# Shaping an antibody against a CDI immunity protein

The binder covers an acidic surface of helices, strands and loops, with hydrophobic patches among the charges. The target is a CDI immunity protein domain-containing protein from Morganellaceae, possibly just one domain of it.

Target sequence: MIDSLSWLKKVEQRLINDGAGDLYCLLEVMYKEQKMNFQQFIYDASRGIGCVVSEGLEYVLDQDLDDPSEFDGACFILGDYESSTLSPQKFVELMQVITDSYITEHPENKETIERSMVRLKERYT

The binder is an antibody Fv, with heavy (HC) and light (LC) chains numbered sequentially.

Starting sequence: VH: EVKLVESGGGLVKPGGSLKLSCAASGFDIEYLAMSWVRQTPEKRLEWVVSIRFRREDLYLDSVKGRFTVSRDNARNILYLQMTSLRSEDTAMYFCARYRVSKERNIYGMDVWGAGTSVTVSS VL: DVLMTQTPLSLPVSLGDQASISCRSSQTLLNSNGNTYLDWFLQKPGQSPKLLIYKVSNRYSGVPDRFSGSGSGTDFTLKISRVEAEDLGVYYCFQSTYQSPTFGGGTKLEIK

This is the structural model for those sequences.
């Protein structure tokens, strides 16, 4: 069916300008594949757990590493040997921007999502 | 189950054109890096091109401008359009997928086809 | 382009021998992200290459533990602790640290 991705498109330029084009792409594909569960997405991130959207399309956080102490930022893998990394601080900043856009358009479970965003902020700042 | 099958090779004269196909089954190619690698009659392996998800396609310098990589995601087929062929393009052409899992620290061309032969001669 | 030099070109062995194959690159293969993208492949006659080792020392799924890879920077080694008949063929090292990935010239492992 025709779906609205307007909450993500509203922040597209901000994400690209801040070097987070891969984060934008991962979310866009997650939506297109009908795998979008924003509450679960932000909850997992708050626990340091990334996600695998499809084979070759994933991002990792500290709990996905064999040695979490080697964590240096959110690492995005888009089907090749090159990956991009957002510093922990930039990742949190942009996830807040995305979250604010999402809950404006989808206020259901707003409070649970905001709690996860607070926990994410506490984890990496 | 996971498989790559190349086709479209043949004998052509210098300056000619061919289009190679690589049909994938058991996995989707849309989000993966896919490569063409060729093996010369002297058994030298040479990476030729890679197509990547939402990143610039990469080409060996000697084929840039002559070869074009593309894919049809709905049919799960990788293509290599070759033009202005030269005798040094004579080789067995393999397609390969590049498997990546940062979580498991896996990077590499783990699945290859059996290849399709291209001969460029007068 | 990064030149990959393999030695020896031909390695005759008896079954059960230990074998050692060298690969040297003209530039360091250490990426700024801390990874070294140096892989090893085996190509048996009439077959396509098969991945054995990725990122210097990691065995790909199903590869026996008699295969081991080591090295850093520009100098890399593949070792086979006890050669079996199924190990015969041509071994290639491969770097993908740089956008123009390159293969070594190959080392043929064959019966003495």
């Amino acid at each position: 069916m025709i779906d609205s991705l307007s909450w993500l498109k509203k922040v597209e330029q901000r994400l690209i300008n801040d070097g987070a084009g891969d984060l934008y792409c991962l979310l866009e594909v997650m939506y297109k594949e009908q795998k979008m569960n924003f509450q679960q997405f932000i909850y997992d991130a708050s626990r340091g757990i990334g996600c695998v959207v499809s084979e070759g399309l994933e991002y990792v956080l500290d709990q996905d590493l064999d040695d979490p102490s080697e964590f240096d930022g959110a690492c995005f893998i888009l089907g090749d040997y090159e990956s991009s990394t957002l510093s922990p601080q930039k990742f949190v900043e942009l996830m807040q921007v995305i979250t604010d856009s999402y809950i404006t358009e989808h206020p259901e479970n707003k409070e649970t999502i905001e709690r996860s965003m607070v926990r994410l902020k506490e984890r990496y700042t | 189950e996971v498989k790559l099958v190349e086709s479209g090779g043949g004998l052509v004269k210098p300056g000619g054109s061919l289009k190679l196909s690589c049909a994938a089954s058991g996995f989707d190619i849309e989000y993966l890096a896919m490569s063409w690698v060729r093996q010369t009659p002297e058994k030298r392996l040479e990476w030729v091109v890679s197509i990547r998800f939402r990143r610039e396609d990469l080409y060996l310098d000697s084929v840039k401008g002559r070869f074009t990589v593309s894919r049809d995601n709905a049919r799960n087929i990788l293509y290599l359009q070759m033009t202005s062929l030269r005798s040094e393009d004579t080789a067995m052409y393999f397609c390969a997928r590049y498997r990546v899992s940062k979580e498991r620290n896996i990077y590499g061309m783990d699945v290859w086809g059996a290849g399709t032969s291209v001969t460029v001669s007068s | 382009d990064v030149l990959m030099t393999q030695t020896p070109l031909s390695l005759p062995v008896s079954l059960g021998d230990q074998a050692s194959i060298s690969c040297r690159s003209s530039q360091t293969l250490l990426n700024s992200n801390g990874n070294t993208y140096l892989d090893w492949f085996l190509q048996k006659p009439g077959q396509s290459p098969k991945l054995l080792i990725y990122k210097v020392s990691n065995r790909y799924s199903g590869v026996p533990d008699r295969f081991s890879g080591s090295g850093s920077g520009t100098d890399f080694t593949l070792k086979i602790s006890r050669v079996e008949a199924e190990d015969l063929g041509v071994y290639y090292c491969f770097q993908s640290t740089y956008q123009s990935p390159t293969f070594g010239g190959g080392t043929k492992l064959e019966i003495k």

All structures and binding outcomes here are computed, not measured. Each step is compared with the baseline, the best design so far. Binder residues carry HC or LC; other residues belong to the target.

## Step 1

How does LC Y37L compare with the baseline in affinity?

Predicted affinity matches closely, and the baseline stays. LC Tyr37 in CDR-L1 only grazes Tyr81, so little seems lost when leucine makes no lasting contact.

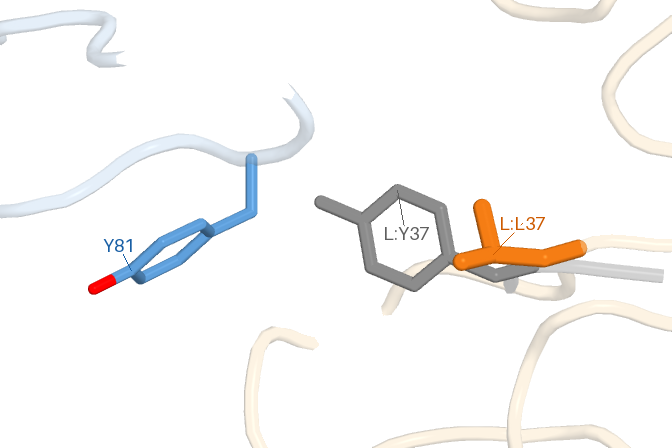
LC Y37L near Tyr81, with the old side chain gray, the new one orange and target residues blue, as in every close-up. Here and below, any dashes link polar atoms that lie close in one sampled model; only those that persist from model to model count as bonds in the text.

## Step 2

How would you rate HC R99Y for binding?

Neutral, by prediction, so it is not adopted. In CDR-H3, HC Arg99 brushes Glu55, whereas tyrosine rests against it. The added packing may merely offset losing a positive charge near an acid.

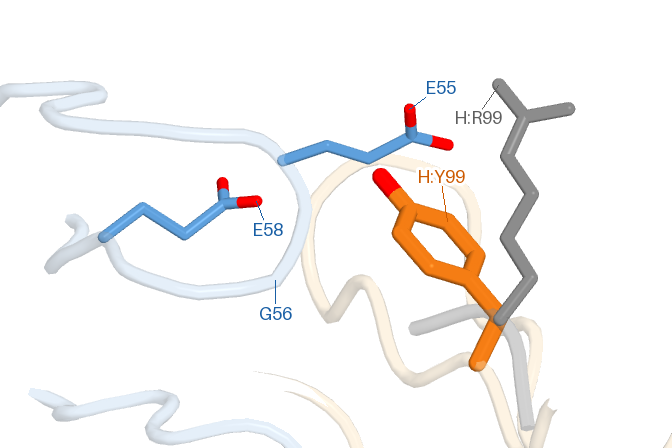
HC R99Y with Glu55, Gly56 and Glu58.

## Step 3

What is the binding outcome of HC F53L, HC Y98D and LC Y37W together?

A large predicted reduction, with no reliable pose. In the baseline, HC Phe53 in CDR-H2 lies against Cys25 and Leu78, HC Tyr98 against Asp80 and Tyr81, and LC Tyr37 grazes Tyr81. An aspartate beside Asp80 could be repelled, but no single replacement can be blamed.

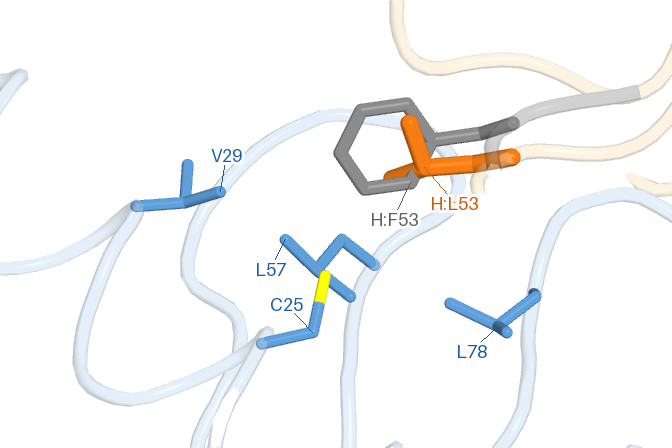
HC F53L with Cys25, Val29, Leu57 and Leu78.

## Step 4

Should HC A33V, HC R99Y and LC S96N be adopted together?

Yes; they boost predicted binding and form the new baseline. In CDR-H1, HC Val33 reaches Gly79 as well as Asp80, which alanine already touches. HC Tyr99 meets Glu55, and LC Asn96 in CDR-L3 trades serine's packing on Tyr81 for a backbone hydrogen bond. HC Arg55 also gains a hydrogen bond to the Leu78 backbone. Since HC R99Y alone is neutral, the gain probably needs at least one of the others.

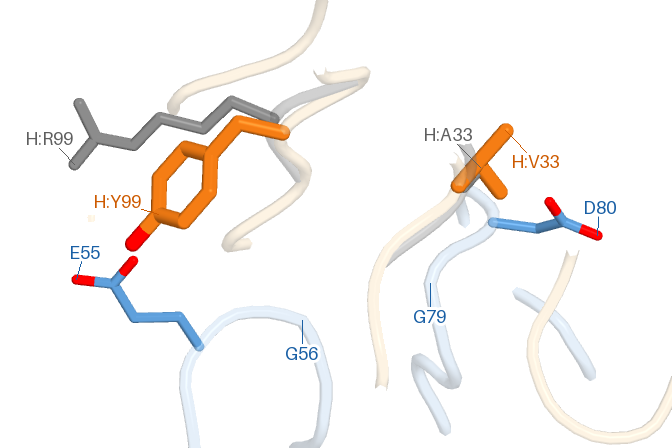
HC A33V and HC R99Y with Glu55, Gly56, Gly79 and Asp80.

## Step 5

How does HC S101Y compare with the baseline?

It falls short in predicted affinity. HC Ser101 in CDR-H3 hydrogen-bonds to Glu58, which tyrosine hardly touches. HC Lys102 also loses Val60, and HC Glu103 loses its backbone bond to Glu58. Despite new packing elsewhere, the bulky ring appears to unsettle the loop.

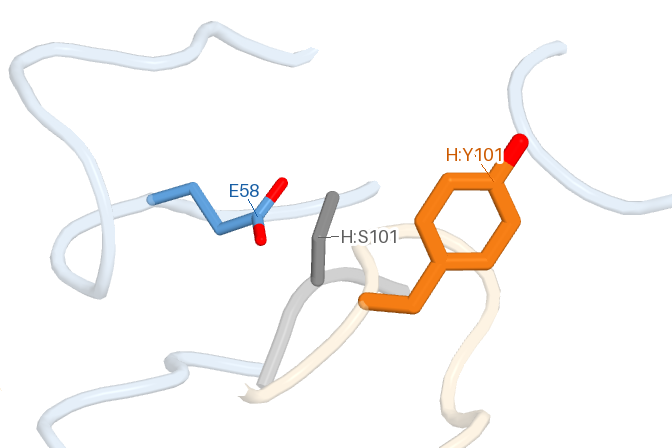
HC S101Y beside Glu58.

## Step 6

How would you rate HC R97N?

Very harmful, the prediction says, with no dependable pose. HC Arg97 forms a salt bridge with Glu55 in the starting design but has no stable target contact in this baseline. Contacts therefore leave the loss unexplained; the arginine may support CDR-H3 or supply useful charge.

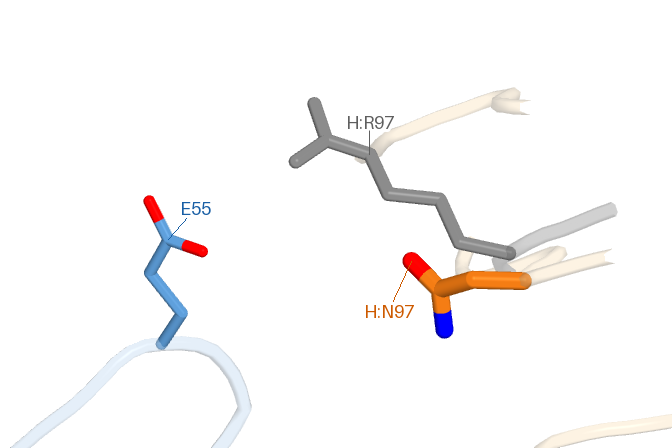
HC R97N near Glu55.

## Step 7

What do HC F27V and LC N35T do to binding?

They reduce it in the model. HC Val27 in CDR-H1 sits against Glu55, which phenylalanine only skims, while LC position 35 has no steady contact either way. These contacts do not account for the decline.

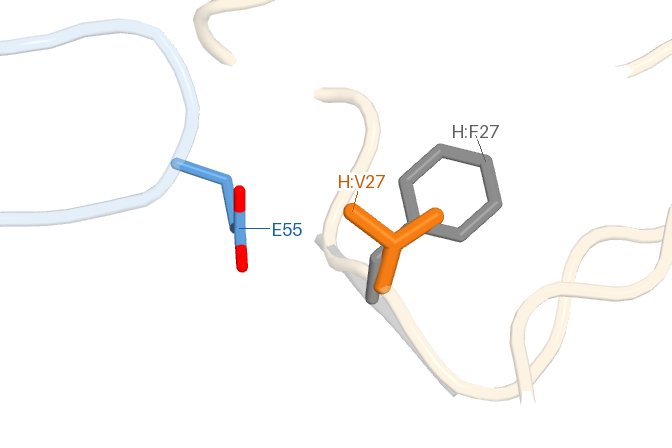
HC F27V beside Glu55.

## Step 8

Should HC R55S and LC N33F be kept?

No; they severely undermine predicted binding, leaving the pose uncertain. HC Arg55 in CDR-H2 makes salt bridges with Asp22 and Asp80, plus hydrogen bonds to Ser83 and the Leu78 backbone. Serine lacks that reach and charge. Phenylalanine likewise cannot reproduce the hydrogen bond from LC Asn33 to Glu82, so either replacement may contribute.

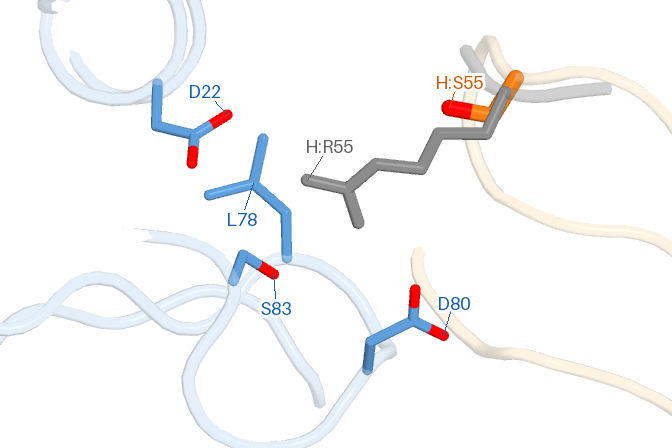
HC R55S laid onto the baseline's pose, with Asp22, Leu78, Asp80 and Ser83.

## Step 9

How does the variant with HC Y107V and LC N96H compare?

Its predicted affinity falls below the baseline. HC position 107 holds no steady contact before or after, while LC His96 loses asparagine's backbone bond to Tyr81. HC Arg52 and HC Arg55 gain contacts with Glu82, apparently too little to offset lost contacts with Glu55, Glu58 and Leu78.

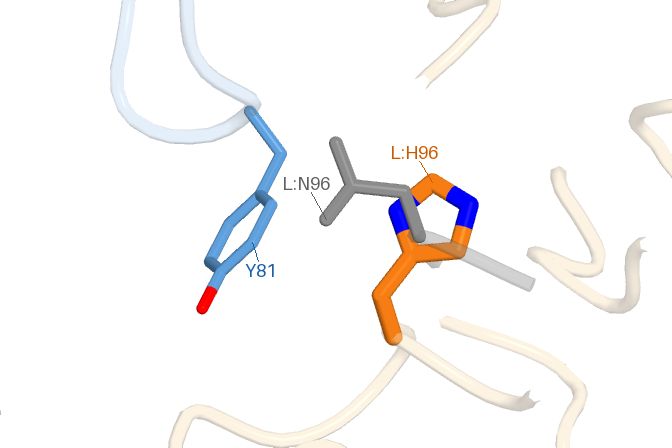
LC N96H beside Tyr81.

## Step 10

How would you rate HC Y31L?

Strongly harmful, as modelled, with no convincing pose. HC Tyr31 in CDR-H1 nestles against Val29, Glu33, Ser54 and Leu57 and hydrogen-bonds to Glu33. Leucine offers neither a broad ring nor a hydroxyl, suggesting that hydrophobicity alone is insufficient here.

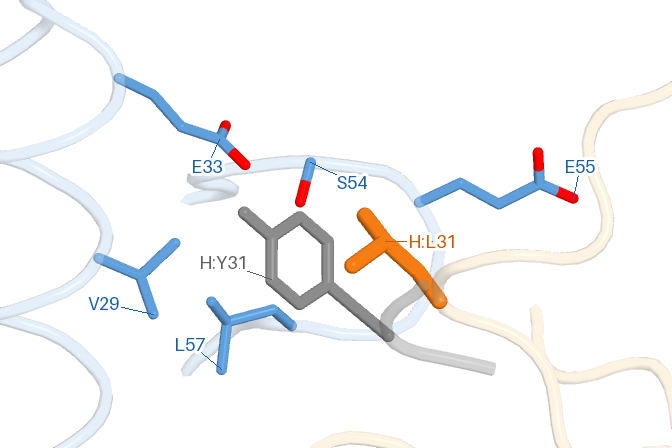
HC Y31L with Val29, Glu33, Ser54, Glu55 and Leu57.

## Step 11

What is the outcome of combining HC Y31L, HC S101N and HC K102Y?

A steep reduction in predicted binding, without a trustworthy pose. The replacements remove HC Tyr31, the Glu58 partner HC Ser101, and HC Lys102, which lies along Val60 and makes a backbone bond to Glu58. HC Y31L is already very damaging alone, so the other two cannot be judged.

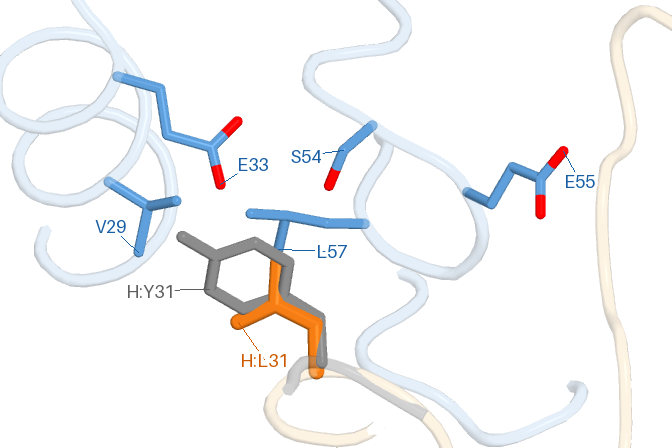
HC Y31L, from the triple variant, with Val29, Glu33, Ser54 and Leu57.

## Step 12

Should HC S101H, HC K102H and LC Y37I be adopted?

No; predicted binding drops sharply and no clear pose emerges. Mostly uncharged histidine rings replace a small hydrogen-bond donor and a flexible cation near Glu58, and may fit poorly. LC Tyr37 now rests on Tyr81, so losing that ring could matter too.

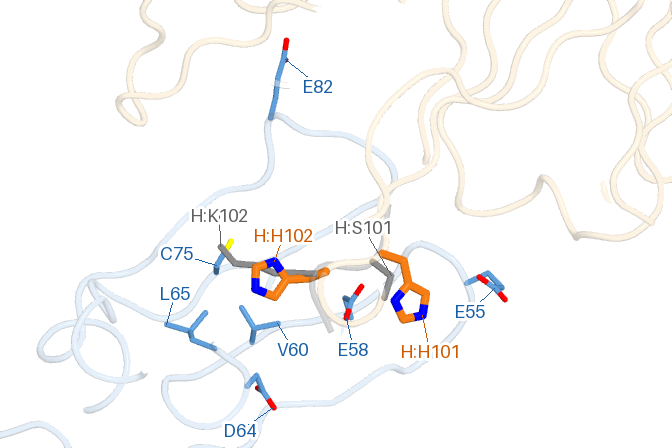
HC S101H and HC K102H with nearby residues including Glu58, Val60 and Asp64.

## Step 13

How does the variant with HC V33F and HC Y99F compare?

It trails the baseline in predicted affinity. HC Phe33 keeps valine's Asp80 contact and forms a backbone-to-backbone bond with Gly79, while HC Phe99 still meets Glu55. However, HC Arg55 loses its bond to Leu78. Added bulk or the missing hydroxyl could be responsible.

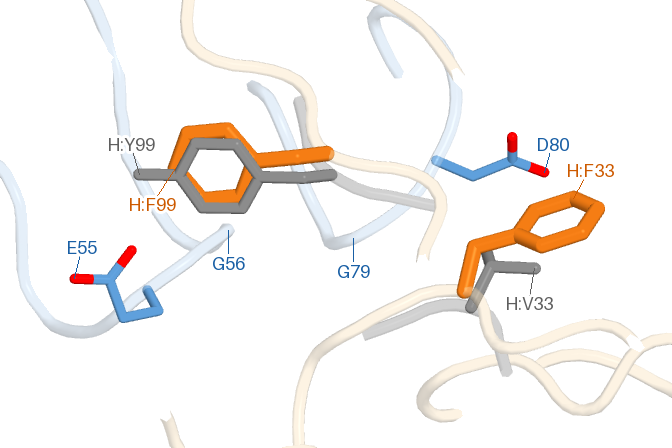
HC V33F and HC Y99F with Glu55, Gly56, Gly79 and Asp80.

## Step 14

How would you rate HC D57P with HC E103V?

Beneficial by prediction, and both enter the baseline. HC Val103 in CDR-H3 keeps glutamate's Val52 contact and backbone bond to Glu58, but packs against Glu58 instead of bringing a like charge close. Relieved repulsion is plausible. HC position 57 in CDR-H2 has no steady contact either way, though that replacement also removes an acid and may contribute.

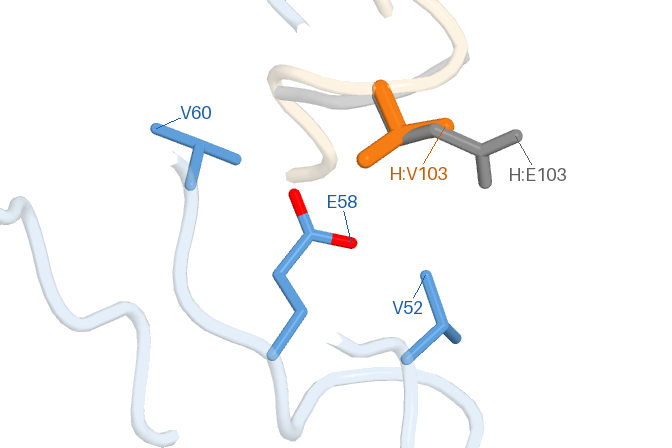
HC E103V with Val52, Glu58 and Val60.

## Step 15

What is the binding outcome of HC D28R?

A predicted improvement, which becomes the baseline. HC Asp28 in CDR-H1 only brushes Ser54 and Glu55. Arginine forms a salt bridge with Glu33 and a backbone hydrogen bond to Glu55. The better charge match seems to outweigh HC Phe53 losing touch with Val29.

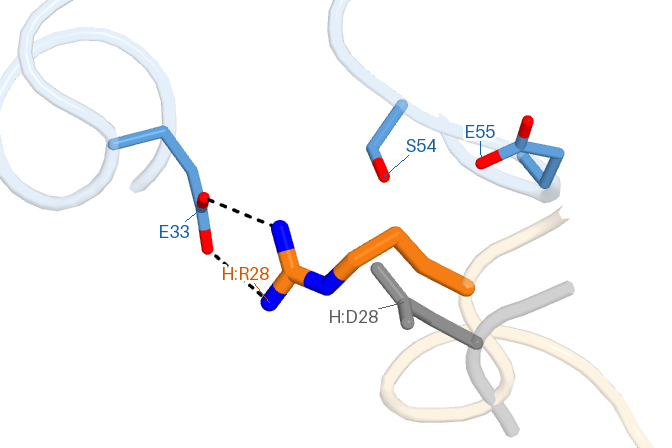
HC D28R with Glu33, Ser54 and Glu55.

## Step 16

Should HC V33A, HC Y99R and HC R104V be adopted?

No; they weaken predicted binding. The two reversions leave HC Ala33 against Asp80 and HC Arg99 against Glu55, without tyrosine's Gly56 contact. HC Val104 loses arginine's faint contacts with Val52 and Glu55. New contacts form around Leu78, Gly79 and Tyr81, but the HC Arg54 salt bridge to Glu28 and the HC Arg28 bond to Glu55 disappear, perhaps costing more.

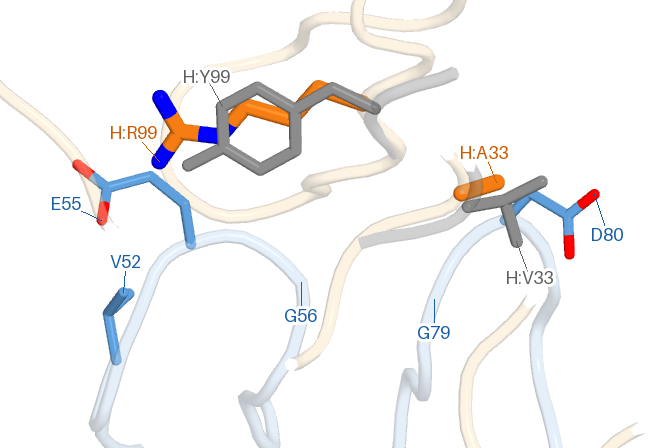
HC V33A and HC Y99R with Val52, Glu55, Gly56, Gly79 and Asp80.

## What this target wants

The best design, from step 15, carries HC D28R, A33V, D57P, R99Y and E103V, plus LC S96N. Its predicted binding is far better than the starting design's, and its modelled interface is moderately confident.

Final sequence: VH: EVKLVESGGGLVKPGGSLKLSCAASGFRIEYLVMSWVRQTPEKRLEWVVSIRFRREPLYLDSVKGRFTVSRDNARNILYLQMTSLRSEDTAMYFCARYYVSKVRNIYGMDVWGAGTSVTVSS VL: DVLMTQTPLSLPVSLGDQASISCRSSQTLLNSNGNTYLDWFLQKPGQSPKLLIYKVSNRYSGVPDRFSGSGSGTDFTLKISRVEAEDLGVYYCFQNTYQSPTFGGGTKLEIK

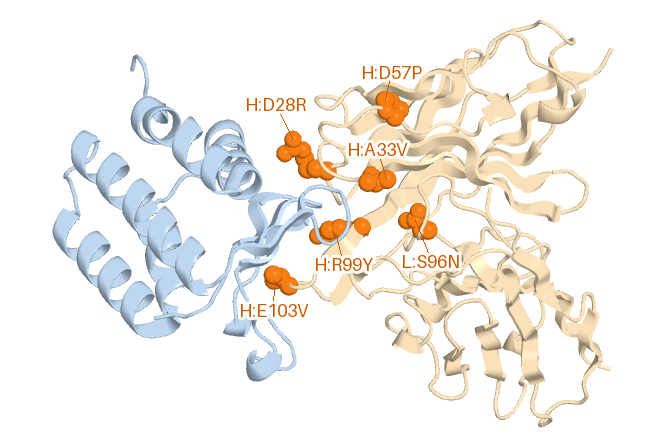
The final complex, with the target pale blue, the binder pale orange and changed side chains as orange spheres.

The predictions favor positive charge facing the target's acids: HC Arg28 at Glu33, HC Arg54 at Glu28 and HC Arg55 at Asp80. They also favor keeping HC Arg97, although it makes no steady contact.

Aromatic rings supply packing, most clearly HC Tyr31 between Val29, Glu33, Ser54 and Leu57. The best design also places HC Phe53 on Cys25, HC Tyr99 on Glu55 and Gly56, and LC Tyr37 on Tyr81. Around Glu58, the preferred arrangement is small, polar HC Ser101, flexible HC Lys102 and uncharged HC Val103.

The predictions argue against acids at HC 28 and probably HC 103, bulky rings at HC 101, and replacing HC Tyr31 with leucine. Preferences drawn only from combined replacements remain tentative.